Nanobody design against a DUF982 domain-containing protein

The target is a DUF982 domain-containing protein from Hyphomicrobiales.

Target sequence: MNDRTFDRPVLVKNGQFLIEEIGCLADAFEFLEEWPKNRRGPIYDTAFRACQRAHDGHIPLSVARDAFAGFARSAKVLEDVSAAMPWMAGNTGRATA

Starting nanobody, numbered sequentially along the chain: QVQLVESGGGLVQAGGSLRLSCAASGRTFSDYSMGWFRQAPGKEREFVAAITRGVQIPYYADSVKGRFTISRDNAKNTVYLQMNSLKPEDTAVYYCAAGRSSTKLYSEKRYDYWGQGTQVTVSS

Predicted starting complex, target first:
């Protein structure tokens, strides 16, 4: 159960110009572990612990996803799905690594 | 628990096109990000293209940008690599790969399942 993917991915800015899809707990843990230590406040701690508890099977995956999205919003890296990938048809042709 | 089978490889003249397919079986295909890698004789395997599982963000190696297009069809459990303007240096065994991560998809470490590969040969 804990290796399931999020129902809705969280999109984040990584650097100034890249949009990344955070689609599972492993993605979220990696983003959090790469976050600068001097910018890890209570909202970061809440998100990290929620992801840990979801990984251990103690809370729903959706709760961890929402906690991570809250962290991303507070850190000003959260992206809107509609702005990053309008229409799921992929007709913008954007986003390259 | 996921099996991947590539198809569509073959011999093609330089400037030509091929479309590779990778059919997935097993658990839900939509849960996996998909990647294409290639290995030419005497070289290390290298990243070609990837597409995320959720919102389907494509990524490309610099050497193929503008020539190759990755896409996926979740209803058919298949990922495609459309290869246009092929060059002799594109000659390689092409591998399809699947993993649950959506980040750093240029890294082979992100992929848990791999196909057996399909040969693409571009003649001059």
């Amino acid at each position: 159960m804990n290796d399931r993917t999020f129902d809705r991915p969280v999109l984040v800015k990584n650097g100034q110009f890249l949009i990344e899809e955070i689609g599972c707990l492993a993605d979220a843990f990696e983003f959090l572990e790469e976050w600068p230590k001097n910018r890890r406040g209570p909202i970061y701690d809440t998100a990290f612990r929620a992801c840990q508890r979801a990984h251990d099977g103690h809370i729903p995956l959706s709760v961890a996803r929402d906690a991570f999205a809250g962290f991303a919003r507070s850190a000003k890296v959260l992206e809107d799905v509609s702005a990053a990938m309008p229409w799921m048809a992929g007709n913008t042709g954007r986003a390259t690594a | 628990q996921v099996q991947l089978v590539e198809s569509g490889g073959g011999l093609v003249q330089a400037g030509g096109s091929l479309r590779l397919s990778c059919a997935a079986s097993g658990r839900t295909f939509s849960d996996y990000s998909m990647g294409w890698f290639r290995q030419a004789p005497g070289k290390e395997r290298e990243f070609v293209a990837a597409i995320t599982r959720g919102v389907q963000i494509p990524y490309y190696a610099d050497s193929v940008k503008g020539r190759f297009t990755i896409s996926r069809d979740n209803a058919k459990n298949t990922v495609y690599l459309q290869m246009n303007s092929l060059k002799p240096e594109d000659t390689a065994v092409y591998y399809c790969a699947a993993g649950r991560s959506s980040t750093k998809l240029y890294s082979e470490k992100r992929y848990d399942y791999w196909g057996q590969g399909t040969q693409v040969t571009v003649s001059s």

All structures and binding effects here are model predictions, and experiments might show otherwise.

Candidate 1. Here's the takeaway for T52K/S102R: predicted binding deteriorates. In the starting design, our first baseline, T52 in CDR2 and S102 in CDR3 both hydrogen-bond to and pack against target E21. The mutant has no reliable modelled pose. Positive charge might seem to suit a glutamate, but long side chains probably fit poorly where two small hydroxyl residues sat. Neither mutation is tested alone here.

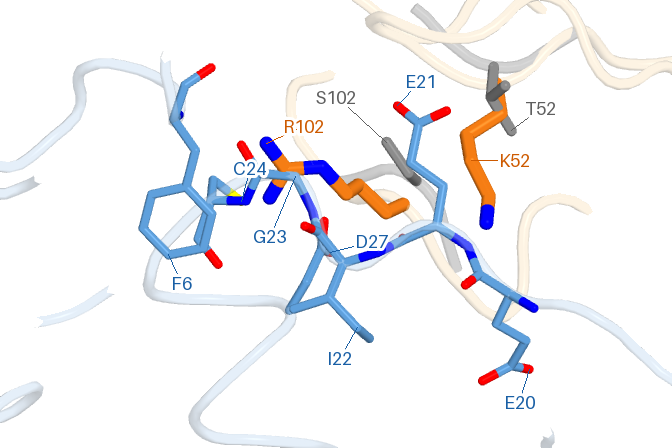
T52K/S102R overlaid on the earlier pose near target E20, E21 and D27, with old side chains gray, new ones orange and target residues blue. In every panel, a dashed line is a polar contact in that particular model; the description keeps to bonds found in a majority of the models.

Candidate 2. For K104L, the prediction is a regression from the baseline. K104 in CDR3 packs against target E30 and forms salt bridges with E30 and E34, neighbors on one helix. With leucine, the model cannot place the binder confidently. A hydrocarbon side chain has no charge to offer these carboxylates, which likely explains the loss.

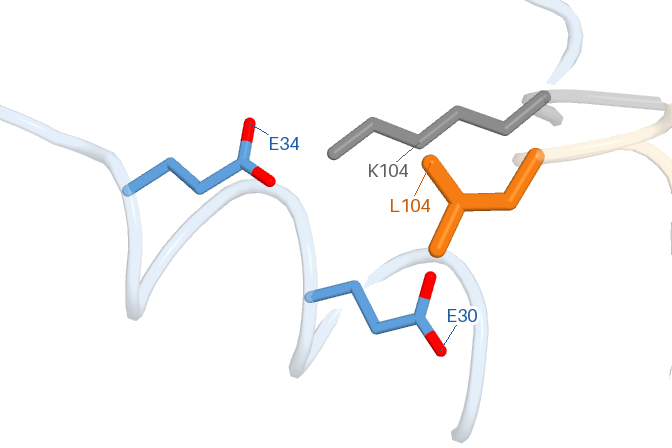
K104L beside target E30 and E34.

Candidate 3. Consider S101D. Relative to the baseline, predicted affinity is lowered. S101 in CDR3 hydrogen-bonds to target D27, whereas the mutant's placement is uncertain. Aspartate brings negative charge next to an acidic residue, so repulsion is a plausible cause.

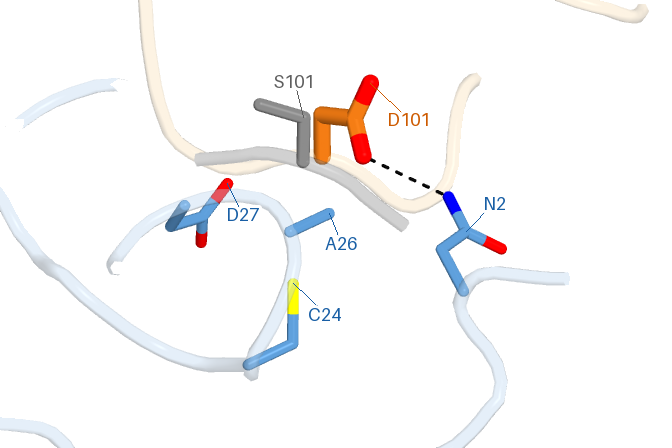
S101D with target C24, A26 and D27.

Candidate 4. The takeaway for Y59I is that modelled binding weakens. Y59 in CDR2 hydrogen-bonds to the backbone of target I19, in a strand. Isoleucine is shorter and has no hydroxyl, and no dependable pose emerges. We can infer that tyrosine's reach and polar tip help locate the binder.

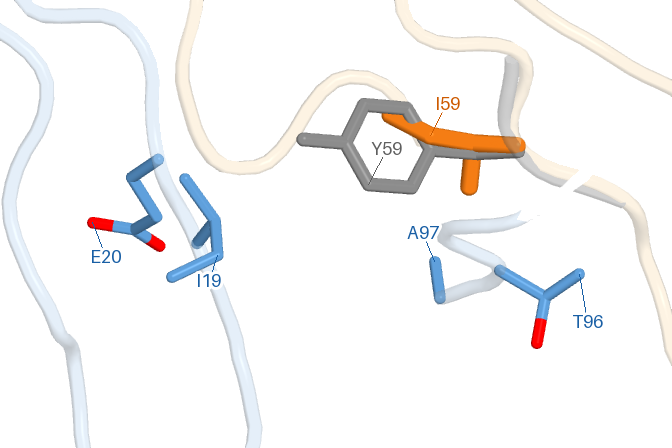
Y59I superimposed on the earlier pose near target I19 and E20.

Candidate 5. With T103K, the prediction is an improvement on the baseline. T103 in CDR3 packs against target E20 and D27 and hydrogen-bonds to E30. Lysine gives up that bond but extends the packing to target I22 and E30 and forms salt bridges with E20 and E34. Its length and charge appear to suit this acidic patch between strand and helix. The pose also shifts: binder R53 gains a hydrogen bond to the target F6 backbone, and binder I57 packs against target I19. T103K enters the baseline.

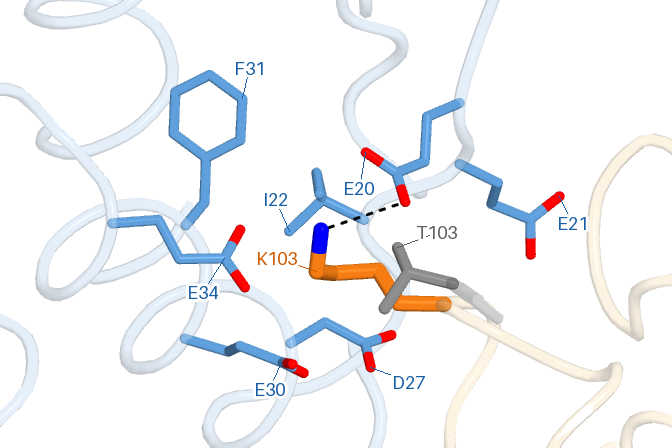
T103K among target E20, I22, D27, E30 and E34.

Candidate 6. Consider R110H, which lowers the computed affinity. R110 in CDR3 forms a salt bridge with target E30, and the histidine mutant yields no trustworthy arrangement. Histidine is shorter and mostly uncharged at neutral pH, so it probably cannot maintain that pairing.

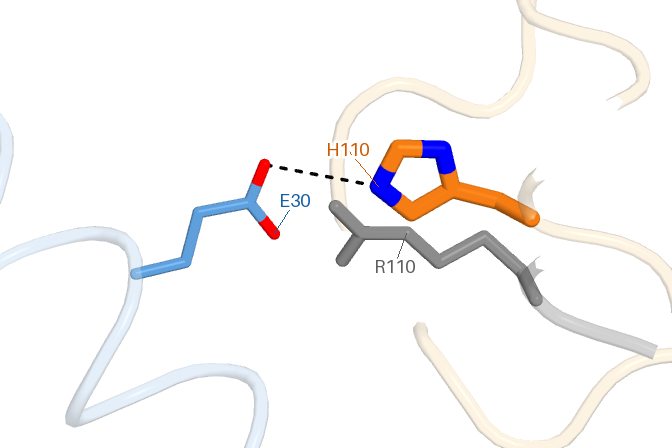
R110H opposite target E30.

Candidate 7. Here's the takeaway for Q56W/I57D: predicted binding deteriorates sharply. In CDR2, Q56 only grazes target E21 and W87, while I57 packs against target I19. The model finds no convincing complex for the mutant. Tryptophan may crowd the interface, or aspartate may spoil a hydrophobic contact, and this pair cannot tell us which matters more.

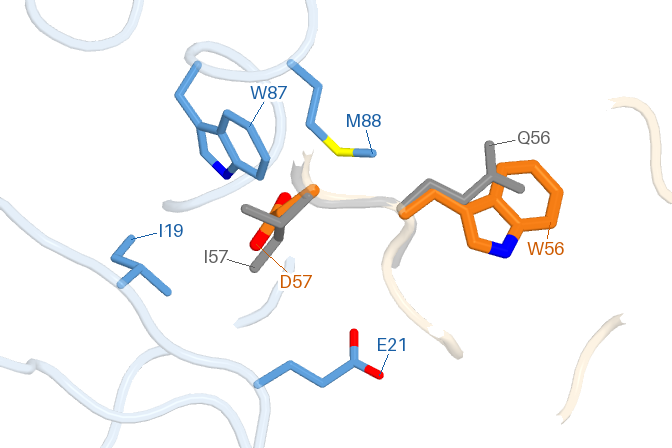
Q56W/I57D overlaid on the earlier pose near target I19, E21 and W87.

Candidate 8. For V55Y, the model reports a gain over the baseline. V55 in CDR2 packs against target L11, and its backbone hydrogen-bonds to target E21. Tyrosine keeps that bond, packs against target P9, L11, E21 and V81, and adds a hydrogen bond to the P9 backbone. The ring seems to cover a largely nonpolar patch that valine only begins to reach. The pose shifts and binder I57 loses contact with target I19, but V55Y is carried forward.

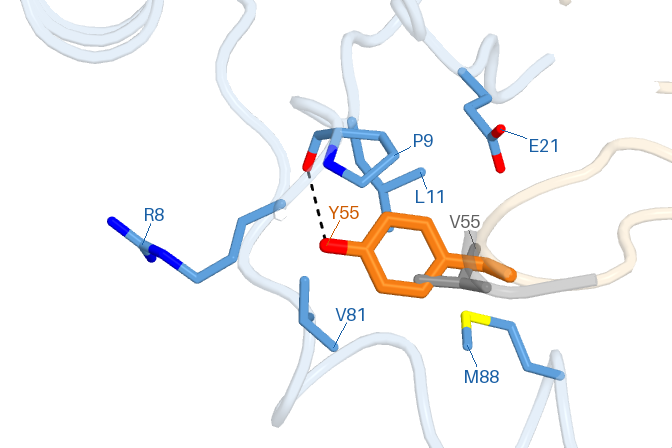
V55Y with target P9, L11, E21 and V81.

Candidate 9. Consider T52R. Predicted affinity falls far below the baseline. Threonine hydrogen-bonds to and packs against target E21, while arginine leaves the binding pose unresolved. Together with candidate 1, this suggests that position 52 has too little room for a long side chain, even one of complementary charge.

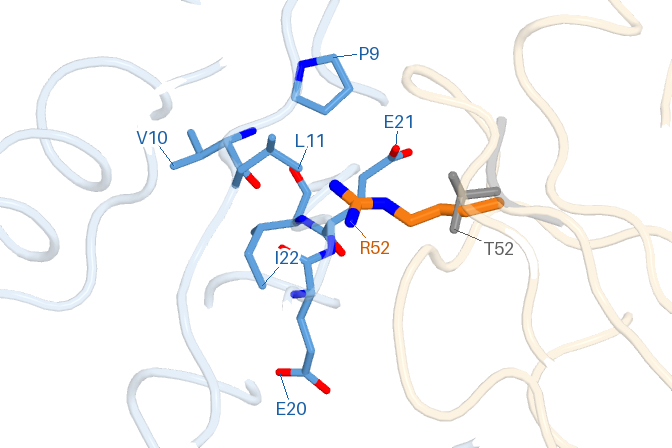
T52R superimposed on the earlier pose near target L11, E20 and E21.

Candidate 10. The takeaway for Y55V/K103S is that computed binding is much weaker. Valine gives up tyrosine's hydrogen bond to target P9 and packs only against L11. Serine trades lysine's broad packing and its salt bridges with target E20 and E34 for a hydrogen bond to D27. Binder R53 also loses its bond to target F6. Candidate 8 shows that reverting position 55 is costly by itself, and shortening position 103 probably adds to the loss.

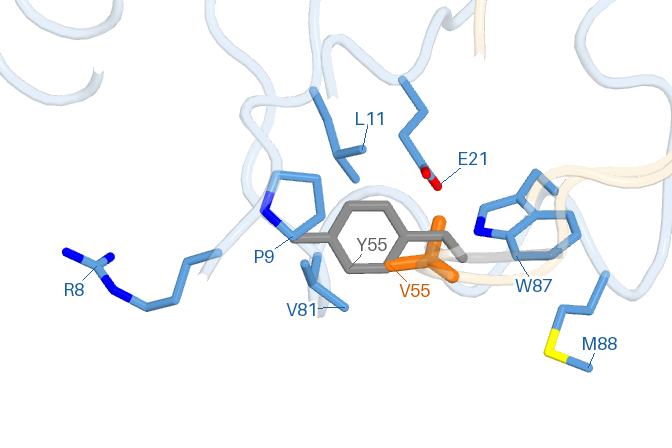
The Y55V mutation near target P9, L11, E21 and V81.

Candidate 11. With R53A/R110K, the prediction is an advance on the baseline. R53 in CDR2 packs against target T5 and hydrogen-bonds to the F6 and G23 backbones, whereas alanine merely brushes E21. K110 preserves the salt bridge with target E30, consistent with a need for positive charge there. The contacts do not explain the gain, and neither mutation can take sole credit. Both join the baseline.

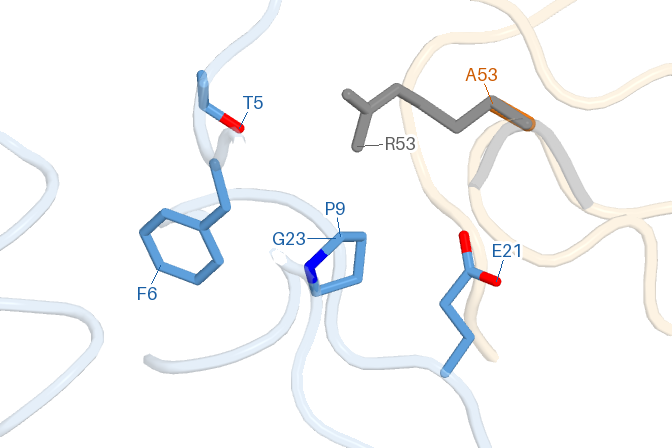
The R53A mutation near target T5, F6, E21 and G23.

Candidate 12. Consider Y55E, which greatly lowers predicted affinity. Y55 lies against target P9, L11, E21 and V81, and with glutamate the model settles on no credible pose. Removing the ring and placing negative charge on a mostly nonpolar surface, beside target E21, are both likely to be costly.

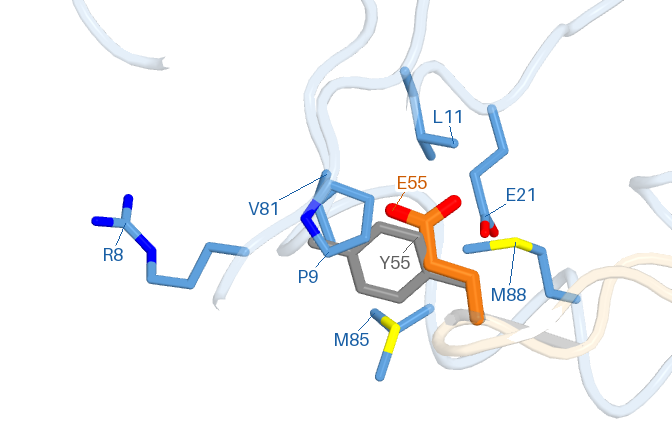
Y55E overlaid on the earlier pose near target P9, L11, E21 and V81.

Candidate 13. Here's the takeaway for S101Y/K103Y: predicted binding improves. Y101 exchanges serine's hydrogen bond to target D27 for packing against A26. Y103 gives up lysine's salt bridges but packs against target E20, I22, D27, E30, F31 and E34, hydrogen-bonding to E34 and, through its own backbone, to D27. Binder K104 loses contact with target E30. Broad aromatic packing apparently outweighs the lost charge pairs, though we cannot divide the credit between the tyrosines. Both are kept.

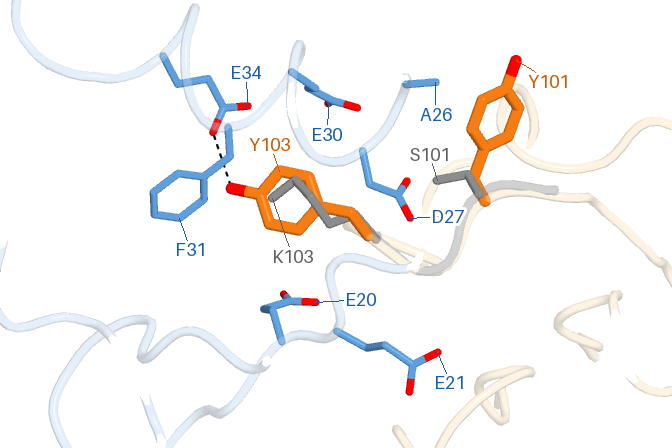
S101Y/K103Y with target E20, A26, D27, E30, F31 and E34.

Candidate 14. For T28D, the prediction is essentially no change from the baseline. Position 28 lies in CDR1, and neither threonine nor aspartate makes a lasting contact with the target, which probably explains the indifference. The baseline retains T28.

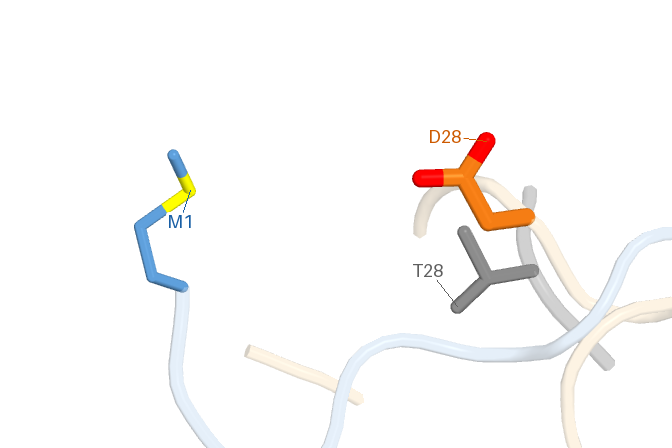
T28D shown with target M1.

Candidate 15. Consider Y55V/K104R. Relative to the baseline, modelled affinity is lowered. Valine loses the ring's packing and the bond to target P9, keeping only its backbone hydrogen bond to target E21. Arginine retains lysine's salt bridge with target E34. The pose shifts, bringing binder P58 against target R94. Given candidate 8, losing tyrosine is the likelier cause, although K104R is never tested alone.

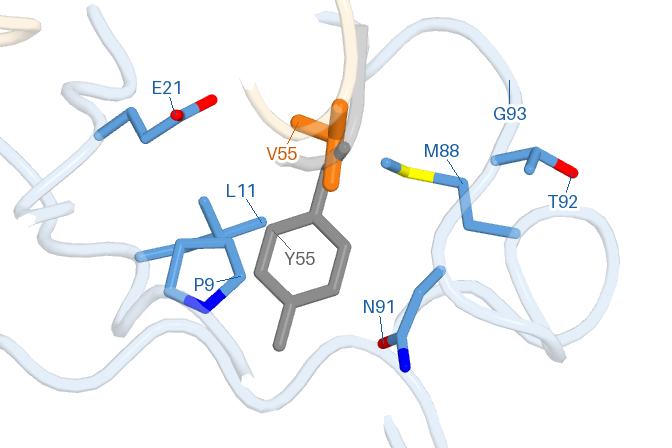
The Y55V mutation near target P9, L11 and E21.

Candidate 16. The takeaway for Q56K/Y103V is that predicted binding drops steeply. Position 56 is marginal to the interface with either side chain. V103 packs only against target E20 and D27, losing tyrosine's hydrogen bonds and its reach to I22, E30, F31 and E34. Binder K104 regains its salt bridge with target E30, evidently too little to compensate. The contacts point to position 103, though Q56K may contribute.

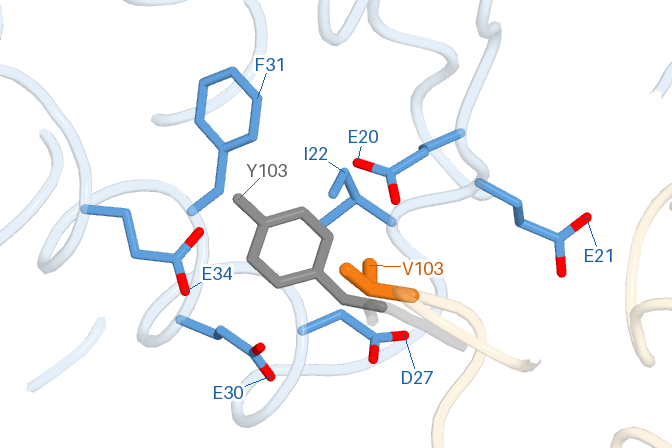
The Y103V mutation among target E20, I22, D27, E30, F31 and E34.

The best design is candidate 13, which differs from the start by R53A/V55Y/S101Y/T103Y/R110K. It is predicted to bind far better than the starting nanobody, and its interface is modelled with confidence.

Final sequence: QVQLVESGGGLVQAGGSLRLSCAASGRTFSDYSMGWFRQAPGKEREFVAAITAGYQIPYYADSVKGRFTISRDNAKNTVYLQMNSLKPEDTAVYYCAAGRYSYKLYSEKKYDYWGQGTQVTVSS

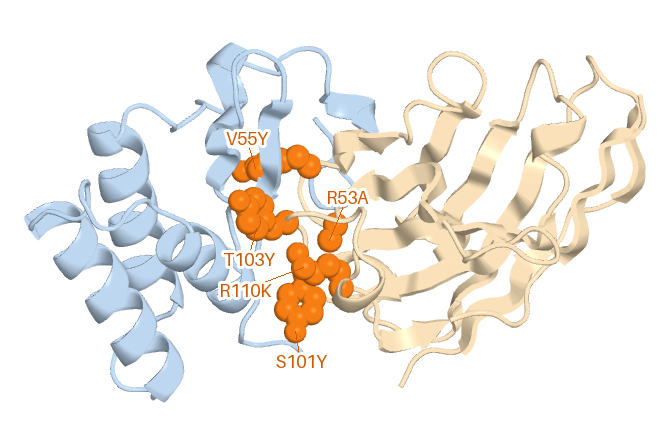
The final complex, with the target pale blue, the binder pale orange and side chains that differ from the start as orange spheres.

What does this target want from a binder? The predictions favor an interface carried by CDR2 and CDR3 and centered on target E21. That glutamate takes hydrogen bonds from the small hydroxyl residues at binder positions 52 and 102 and from the backbone at 54 and 55. Tyrosine is favored at binder position 55, covering target P9, L11 and V81, and at 59, reaching the target I19 backbone. Binder I57 adds nonpolar contact with target M85.

Along the acidic helix, the predictions favor a large side chain at binder position 103 that spans from target E20 to E34. Lysine serves, and tyrosine does better when paired with binder Y101 against target A26. Positive charge is preferred at binder positions 104 and 110, facing target E34 and E30. Arginine at binder position 53 appears dispensable.

The predictions argue against long basic residues at binder position 52, acidic residues at 55 or 101, and loss of the hydroxyl-bearing rings at 55 and 59. They also disfavor losing the charge at 104 or 110. On the evidence of paired mutations only, avoid small residues at 103, arginine at 102 and the combination Q56W/I57D.